# Shaping a minibinder against a Nudix hydrolase

The target is a Nudix hydrolase domain-containing protein from Paenibacillus, possibly just one domain of it.

Target sequence: MKSNGRGTLSMIIKKRAQAILIENGRLLMVRHFDTTIGQHYWCLPGGGIEQGEMPEQAVVRELQEETGLTVRITDHLGEQYFAGVSHGYAATVTFAAVAVAGTLALGYDPEHADWDVKFLQEVAWRPIDGLLMDKLERYFFRKRKIILR

Starting minibinder, 93 residues: MLDLDDYASFTQVFYSSDLEEARELAQEVIEDIKKLAKKYGVEDVSFRVKISRTPVSKYDKSGDETYRITIDIPFKANPSVAFIFQFLIFFLF

Co-folded model of the target and the binder:
């Protein structure tokens, strides 16, 4: 890890863990408002992996916090890396998971740190249209011969 | 130094149980990204593909292996375009 002097708490590349849960043709998603682009967008539930935390633990924690659901990881699906980002996450790992307890509820959002640029607005099981299904299959589900599907 | 045009990069890692499928999938991803890059004026896009074998996962009890495909995609763009381009590759809704 290399750092220069000013303004950086850490030059550690932040990592995100997220989960794909599909029930009855619907994908579990969260909606954020991103202050950087001034827009709402839907994405997979998940969040930053904390120091000392395994990525799977991060998914379980974040899903409980954001959606009220207790989940179990069933597989590792993929990884993405970004370079040149100025905030947020430089790496994302994606898991398959299933809900094993809880009732879907929007997580409590008491206050944001000043550096947060994304605010949780909604959580929902959203229908998967053909375009989204094709993207999910292309990027996450091609190892199905080896794993149950 | 001379290079004020910083490159950004995106790396996609994915898996396929079949080598021919892995090659086809890599090509499909490359074509999608080329179309997106052309649409947003992203320049100097290049693609480096590696395919290797790895255990399926620690969640798979069979001990079977799969192909791991890594596509490294350096490109030249201003920061706003780089951010949007990276975001648009996946789940922009």
């Amino acid at each position: 890890m290399k750092s220069n002097g000013r303004g950086t708490l850490s030059m550690i590349i932040k990592k995100r863990a997220q989960a794909i849960l599909i029930e009855n043709g619907r994908l579990l998603m969260v909606r954020h408002f991103d202050t950087t682009i001034g827009q709402h967008y839907w994405c997979l539930p998940g969040g930053g992996i904390e120091q000392g935390e395994m990525p799977e633990q991060a998914v379980v924690r974040e899903l409980q916090e954001e959606t009220g659901l207790t989940v179990r990881i069933t597989d590792h699906l993929g990884e993405q890396y970004f370079a040149g980002v100025s905030h947020g996450y430089a790496a994302t790992v994606t898991f398959a998971a299933v809900a094993v307890a809880g009732t879907l509820a929007l997580g409590y959002d008491p206050e944001h740190a000043d550096w947060d640029v994304k605010f949780l607005q909604e959580v929902a099981w959203r229908p998967i249209d053909g375009l989204l299904m094709d993207k999910l299959e292309r990027y996450f589900f091609r190892k199905r011969k080896i794993i149950l599907r | 130094m001379l290079d004020l045009d910083d490159y950004a990069s995106f790396t996609q890692v994915f898996y396929s149980s079949d080598l021919e499928e892995a090659r086809e999938l890599a090509q499909e991803v490359i074509e999608d990204i080329k179309k997106l890059a052309k649409k947003y004026g992203v320049e100097d896009v290049s693609f480096r593909v590696k395919i290797s074998r790895t255990p399926v996962s620690k969640y798979d009890k069979s001990g079977d292996e799969t192909y791991r495909i890594t596509i490294d995609i350096p490109f030249k763009a201003n920061p706003s375009v780089a951010f949007i381009f990276q975001f648009l590759i996946f789940f922009l809704f």

The site combines an exposed target strand, running through E79, Y81 and A83, with a helix bearing L132 and R138. The binder pairs its first strand with the target's, backbone to backbone, and adds contacts from helices and loops.

All structures and binding verdicts here come from computation, not experiment. Each round applies swaps to the reference, the best design so far.

## The paired strand and nearby loop

Round 1 swaps T11→Y and Y15→I, and the result is far inferior by the score. In the reference, binder T11 pairs with and packs against target Y81, while binder Y15 rests on target H76. The variant cannot be placed reliably, so neither swap can be singled out.

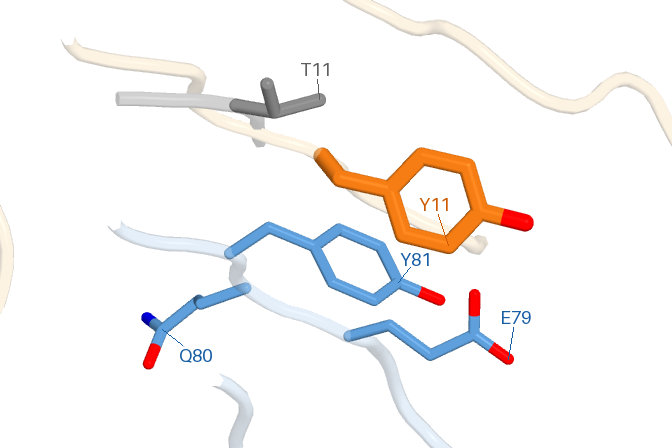
T11→Y overlaid on the earlier pose near target E79, Q80 and Y81, with the old side chain gray, the new one orange and target residues blue. Each close-up shows one of several predicted models, with close polar atoms joined by dashes; only those that persist from model to model count as bonds in the text.

Round 2 tries Y15→N with Y59→N and scores as inferior. Binder Y59 had hydrogen-bonded to target E56 and covered I73, T74 and D75; the small asparagine holds no steady contact. Binder N15 trades target H76 for a hydrogen bond to R142 involving backbone, and the pose moves. Losing either ring could be costly.

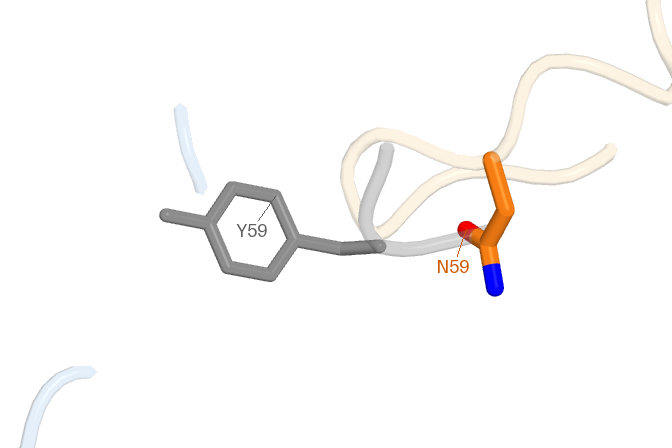
Y59→N, with the old binder overlaid on the new pose.

## The second helix and its neighbours

Round 3 makes L88→K, which proves superior by the score and becomes the reference. Both side chains only graze target K135, though binder E28 now packs against target R138. Lysine may suit an exposed position better than leucine, but the local contacts do not explain the gain.

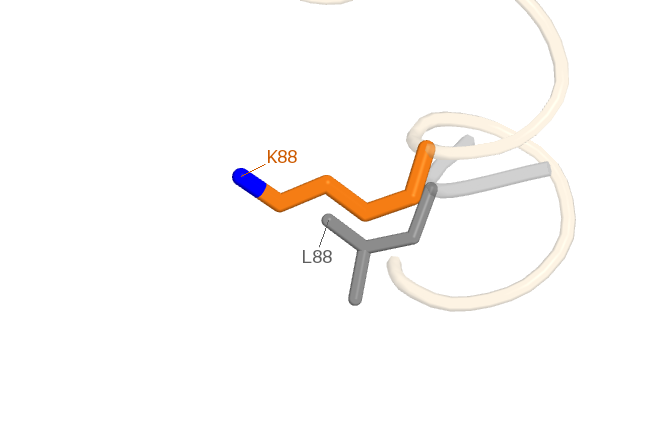
The L88→K swap on the binder.

Round 4 combines Q12→Y and F90→Y for an inferior score. Binder Y12 still packs against target Q80 and Y139 but lacks glutamine's hydrogen bond to Q80. Binder F90 had sat on target Q80, F82 and T92; tyrosine keeps F82 and hydrogen-bonds to R16 instead of touching the others. Either change could be responsible.

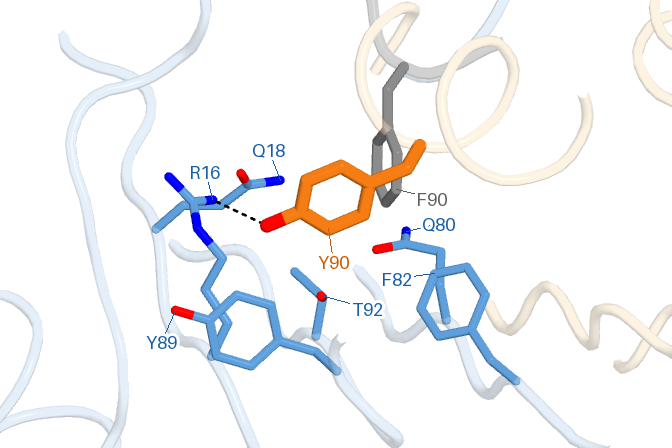
F90→Y among target R16, Q80, F82 and T92.

With A82→G and F90→I, round 5 comes out far inferior. No dependable pose emerges. Binder A82 had no stable target contact, but glycine can loosen a helix, and isoleucine lacks the flat ring that F90 lays on target F82.

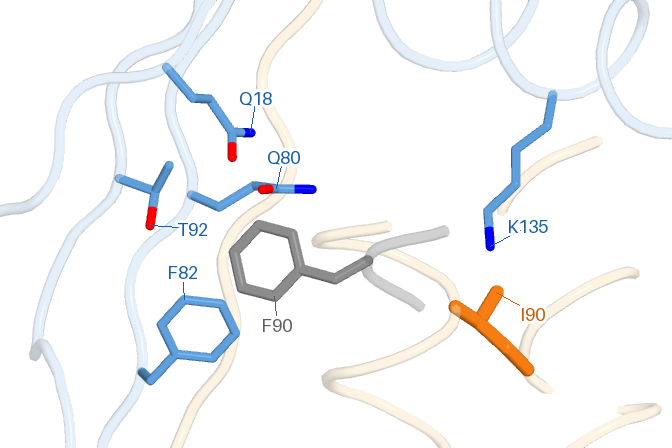
F90→I overlaid on the earlier pose near target Q80, F82 and T92.

Round 6 pairs D32→E with F90→R, and the score rates it far inferior. Binder E32 preserves the salt bridge to target R138 and adds a hydrogen bond to Y139. Binder R90, however, only brushes target Q80 and T92, and the pose shifts. Lost aromatic packing is a plausible cause, though not an isolated one.

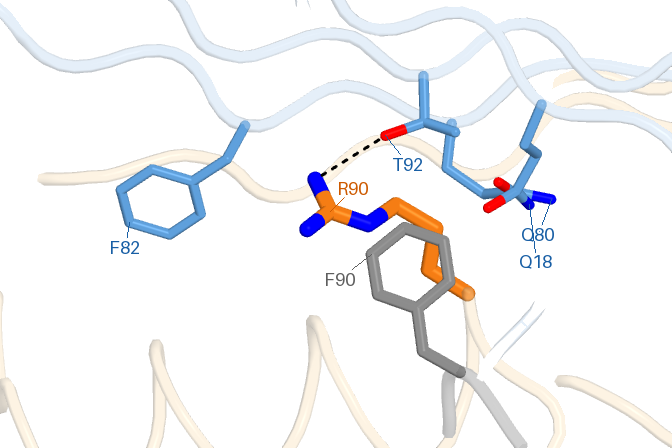
F90→R near target Q80, F82 and T92.

## Along the strand and beside the target helix

Round 7 swaps F14→Y and leaves the score essentially level, so F14 stays. Either ring merely skims target L77, which probably gives the added hydroxyl little to do.

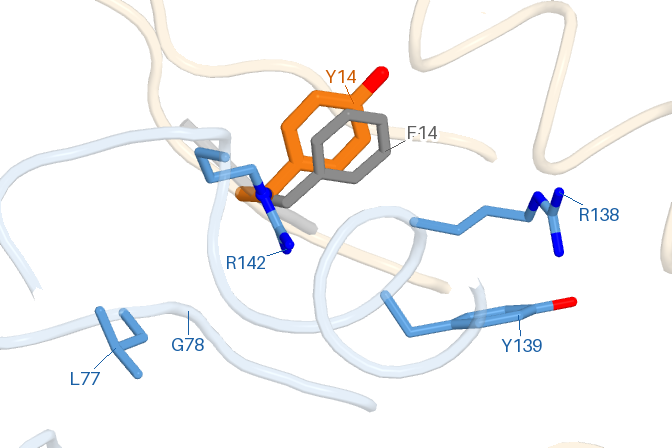
F14→Y near target L77, G78 and Y139.

Q12→R, in round 8, is far inferior by the score. Binder Q12 hydrogen-bonds to both target Q80 and the backbone of Y139, linking the target's strand and helix. Arginine retains only packing on Y139, suggesting that this spot suits a compact, neutral amide.

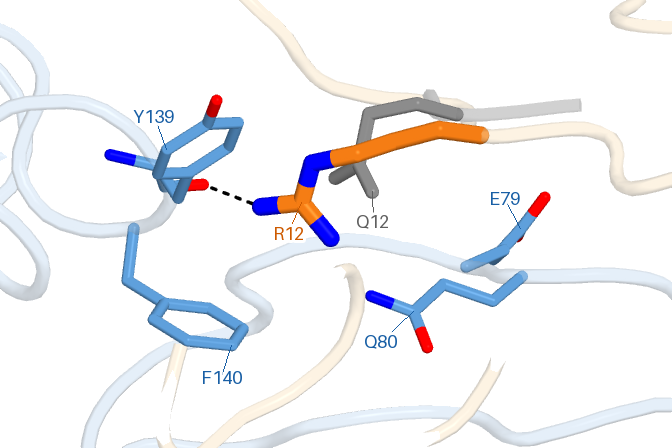
Q12→R near target Q80 and Y139.

Round 9 tests K88→D, and the variant scores as inferior. Where lysine hardly made contact, aspartate forms salt bridges with target K135 and R138 and a hydrogen bond to Y139. But the pose shifts, pulling binder Y15 off target L77 and binder E28 out of its packing on R138. The new charge pairs may cost more elsewhere than they return.

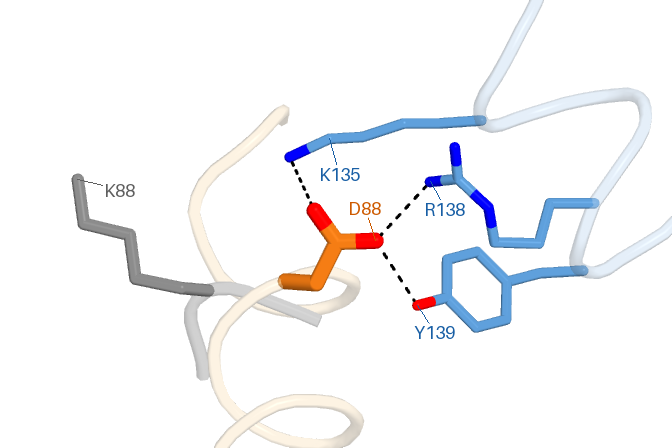
K88→D beside target K135, R138 and Y139.

Round 10 brings V13→R and F87→R, with no real change in score, and neither is kept. Binder R13 maintains backbone pairing with target E79 but gives up valine's packing on Y81. Binder R87 exchanges packing on target Y41 for a salt bridge to D34. Gains and losses may cancel.

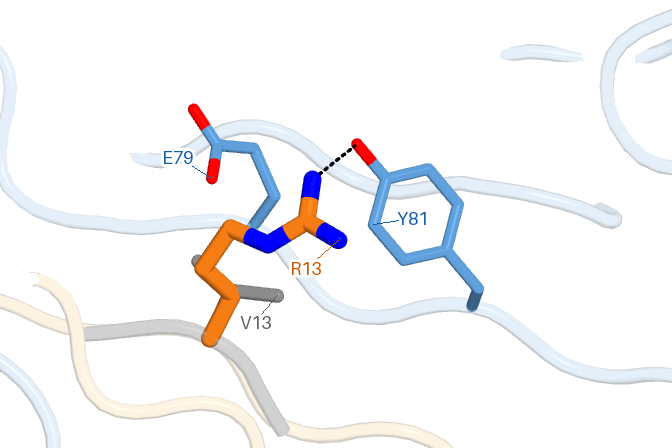
V13→R beside target E79 and Y81.

## The strand's ends and the outlying contacts

Round 11 makes Y15→M, and the score is far inferior. In the reference, the tyrosine spreads across target H76, L77, G78 and R142; methionine only grazes R144. With no accompanying swap, this suggests that the patch needs a broad ring, which a flexible chain cannot replace.

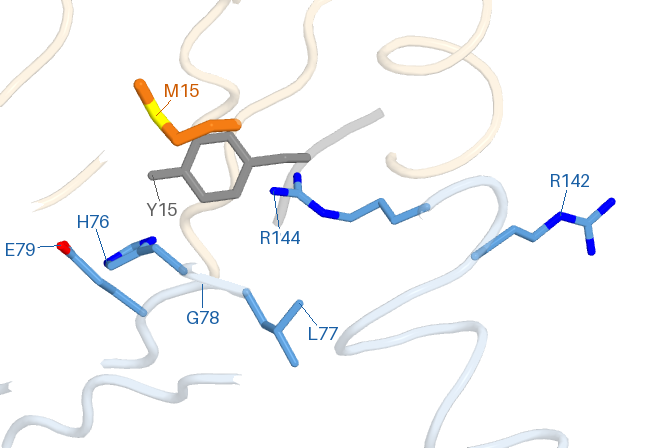
Y15→M near target H76, L77, G78, R142 and R144.

The score also marks Y15→L with F93→Y, round 12, as far inferior. Leucine abandons the same patch as methionine. Binder F93 had packed against target M29, W42 and L132, whereas tyrosine makes only glancing contact with W42 and R126, and the pose moves. Its hydroxyl may suit that greasy surface poorly, but losing Y15 could suffice.

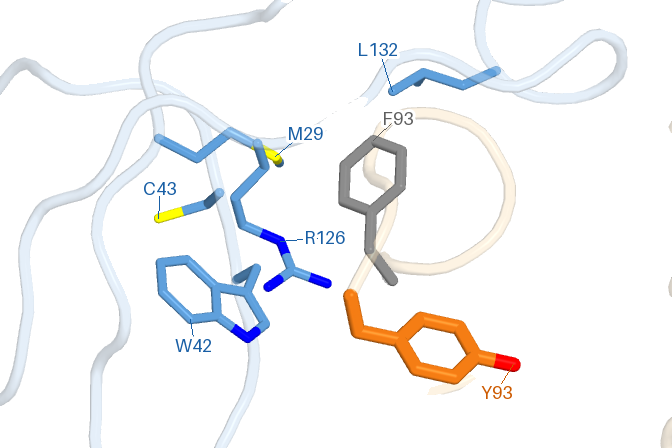
F93→Y near target M29, W42, R126 and L132.

Round 13 tries Q12→L, which is inferior by the score. Leucine packs on target Q80 but cannot reproduce glutamine's side-chain hydrogen bonds, and it loses Y139. Every replacement tried here forfeits the hydrogen bond to Q80, which points to that bond's value.

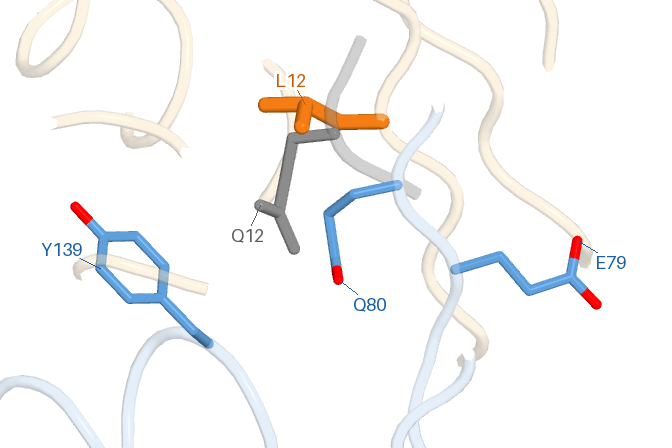
Q12→L near target Q80 and Y139.

Round 14 swaps F10→I and F91→Q, earning a superior score, and both carry forward. Binder I10 keeps the packing on target F82 but lets go of Q80. Binder F91 only brushed target W42, L132 and K135, and glutamine just skims Y41. Elsewhere, binder F83 and F87 gain packing on target S86 and H87, respectively. Shedding bulk may let the helix settle, but neither swap can claim the credit alone.

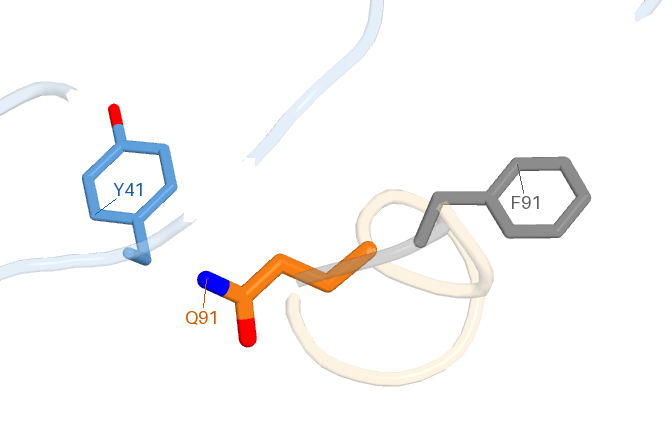
F91→Q near target Y41, with the old binder overlaid on the new pose.

In round 15, F14→Y with Y59→K scores as far inferior. Binder position 14 stays marginal, while K59 loses tyrosine's hydrogen bond to target E56 and its packing along I73 to H76. Since F14→Y alone was neutral on the previous reference, Y59→K is the likelier cause.

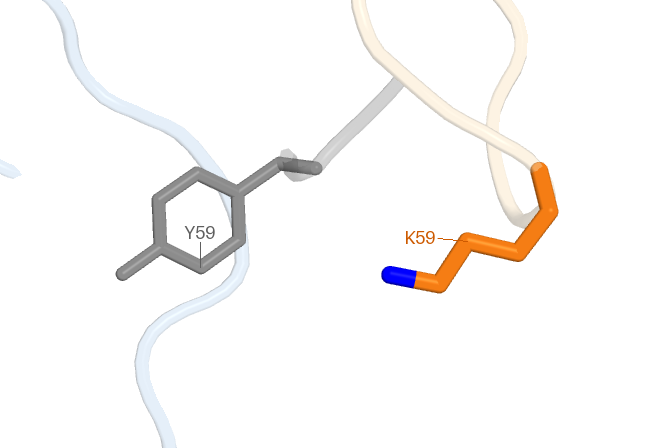
Y59→K, with the old binder overlaid on the new pose.

## What the target wants

The best design comes from round 14 and carries F10→I, L88→K and F91→Q. It is far superior to the start by the score, with a confidently predicted interface.

Final sequence: MLDLDDYASITQVFYSSDLEEARELAQEVIEDIKKLAKKYGVEDVSFRVKISRTPVSKYDKSGDETYRITIDIPFKANPSVAFIFQFKIFQLF

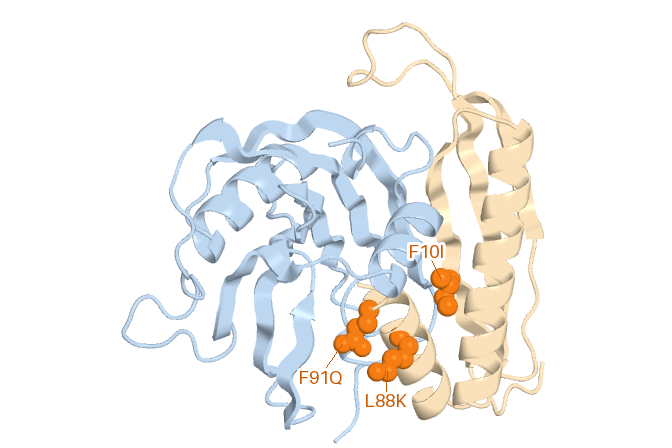
The final complex, with the target pale blue, the binder pale orange and side chains changed from the start as orange spheres.

The predictions favor a binder strand whose positions 9, 11 and 13 pair with target A83, Y81 and E79. The clearest side-chain preferences are binder Q12, an amide reaching target Q80 and Y139, and binder Y15, a ring lying over target H76 to G78.

They also favor keeping binder Y59 by target E56, F90 against target F82, and F93 on the hydrophobic surface around target L132, although these were only changed alongside other residues. Acidic binder E28 and D32 complement target R138 in the model.

At the rim, the preferred design has polar side chains at binder positions 88 and 91, along with the smaller I10. Avoid stripping well-packed rings, replacing Q12, or putting aspartate at 88, where extra salt bridges come with a shifted pose and weaker predicted binding.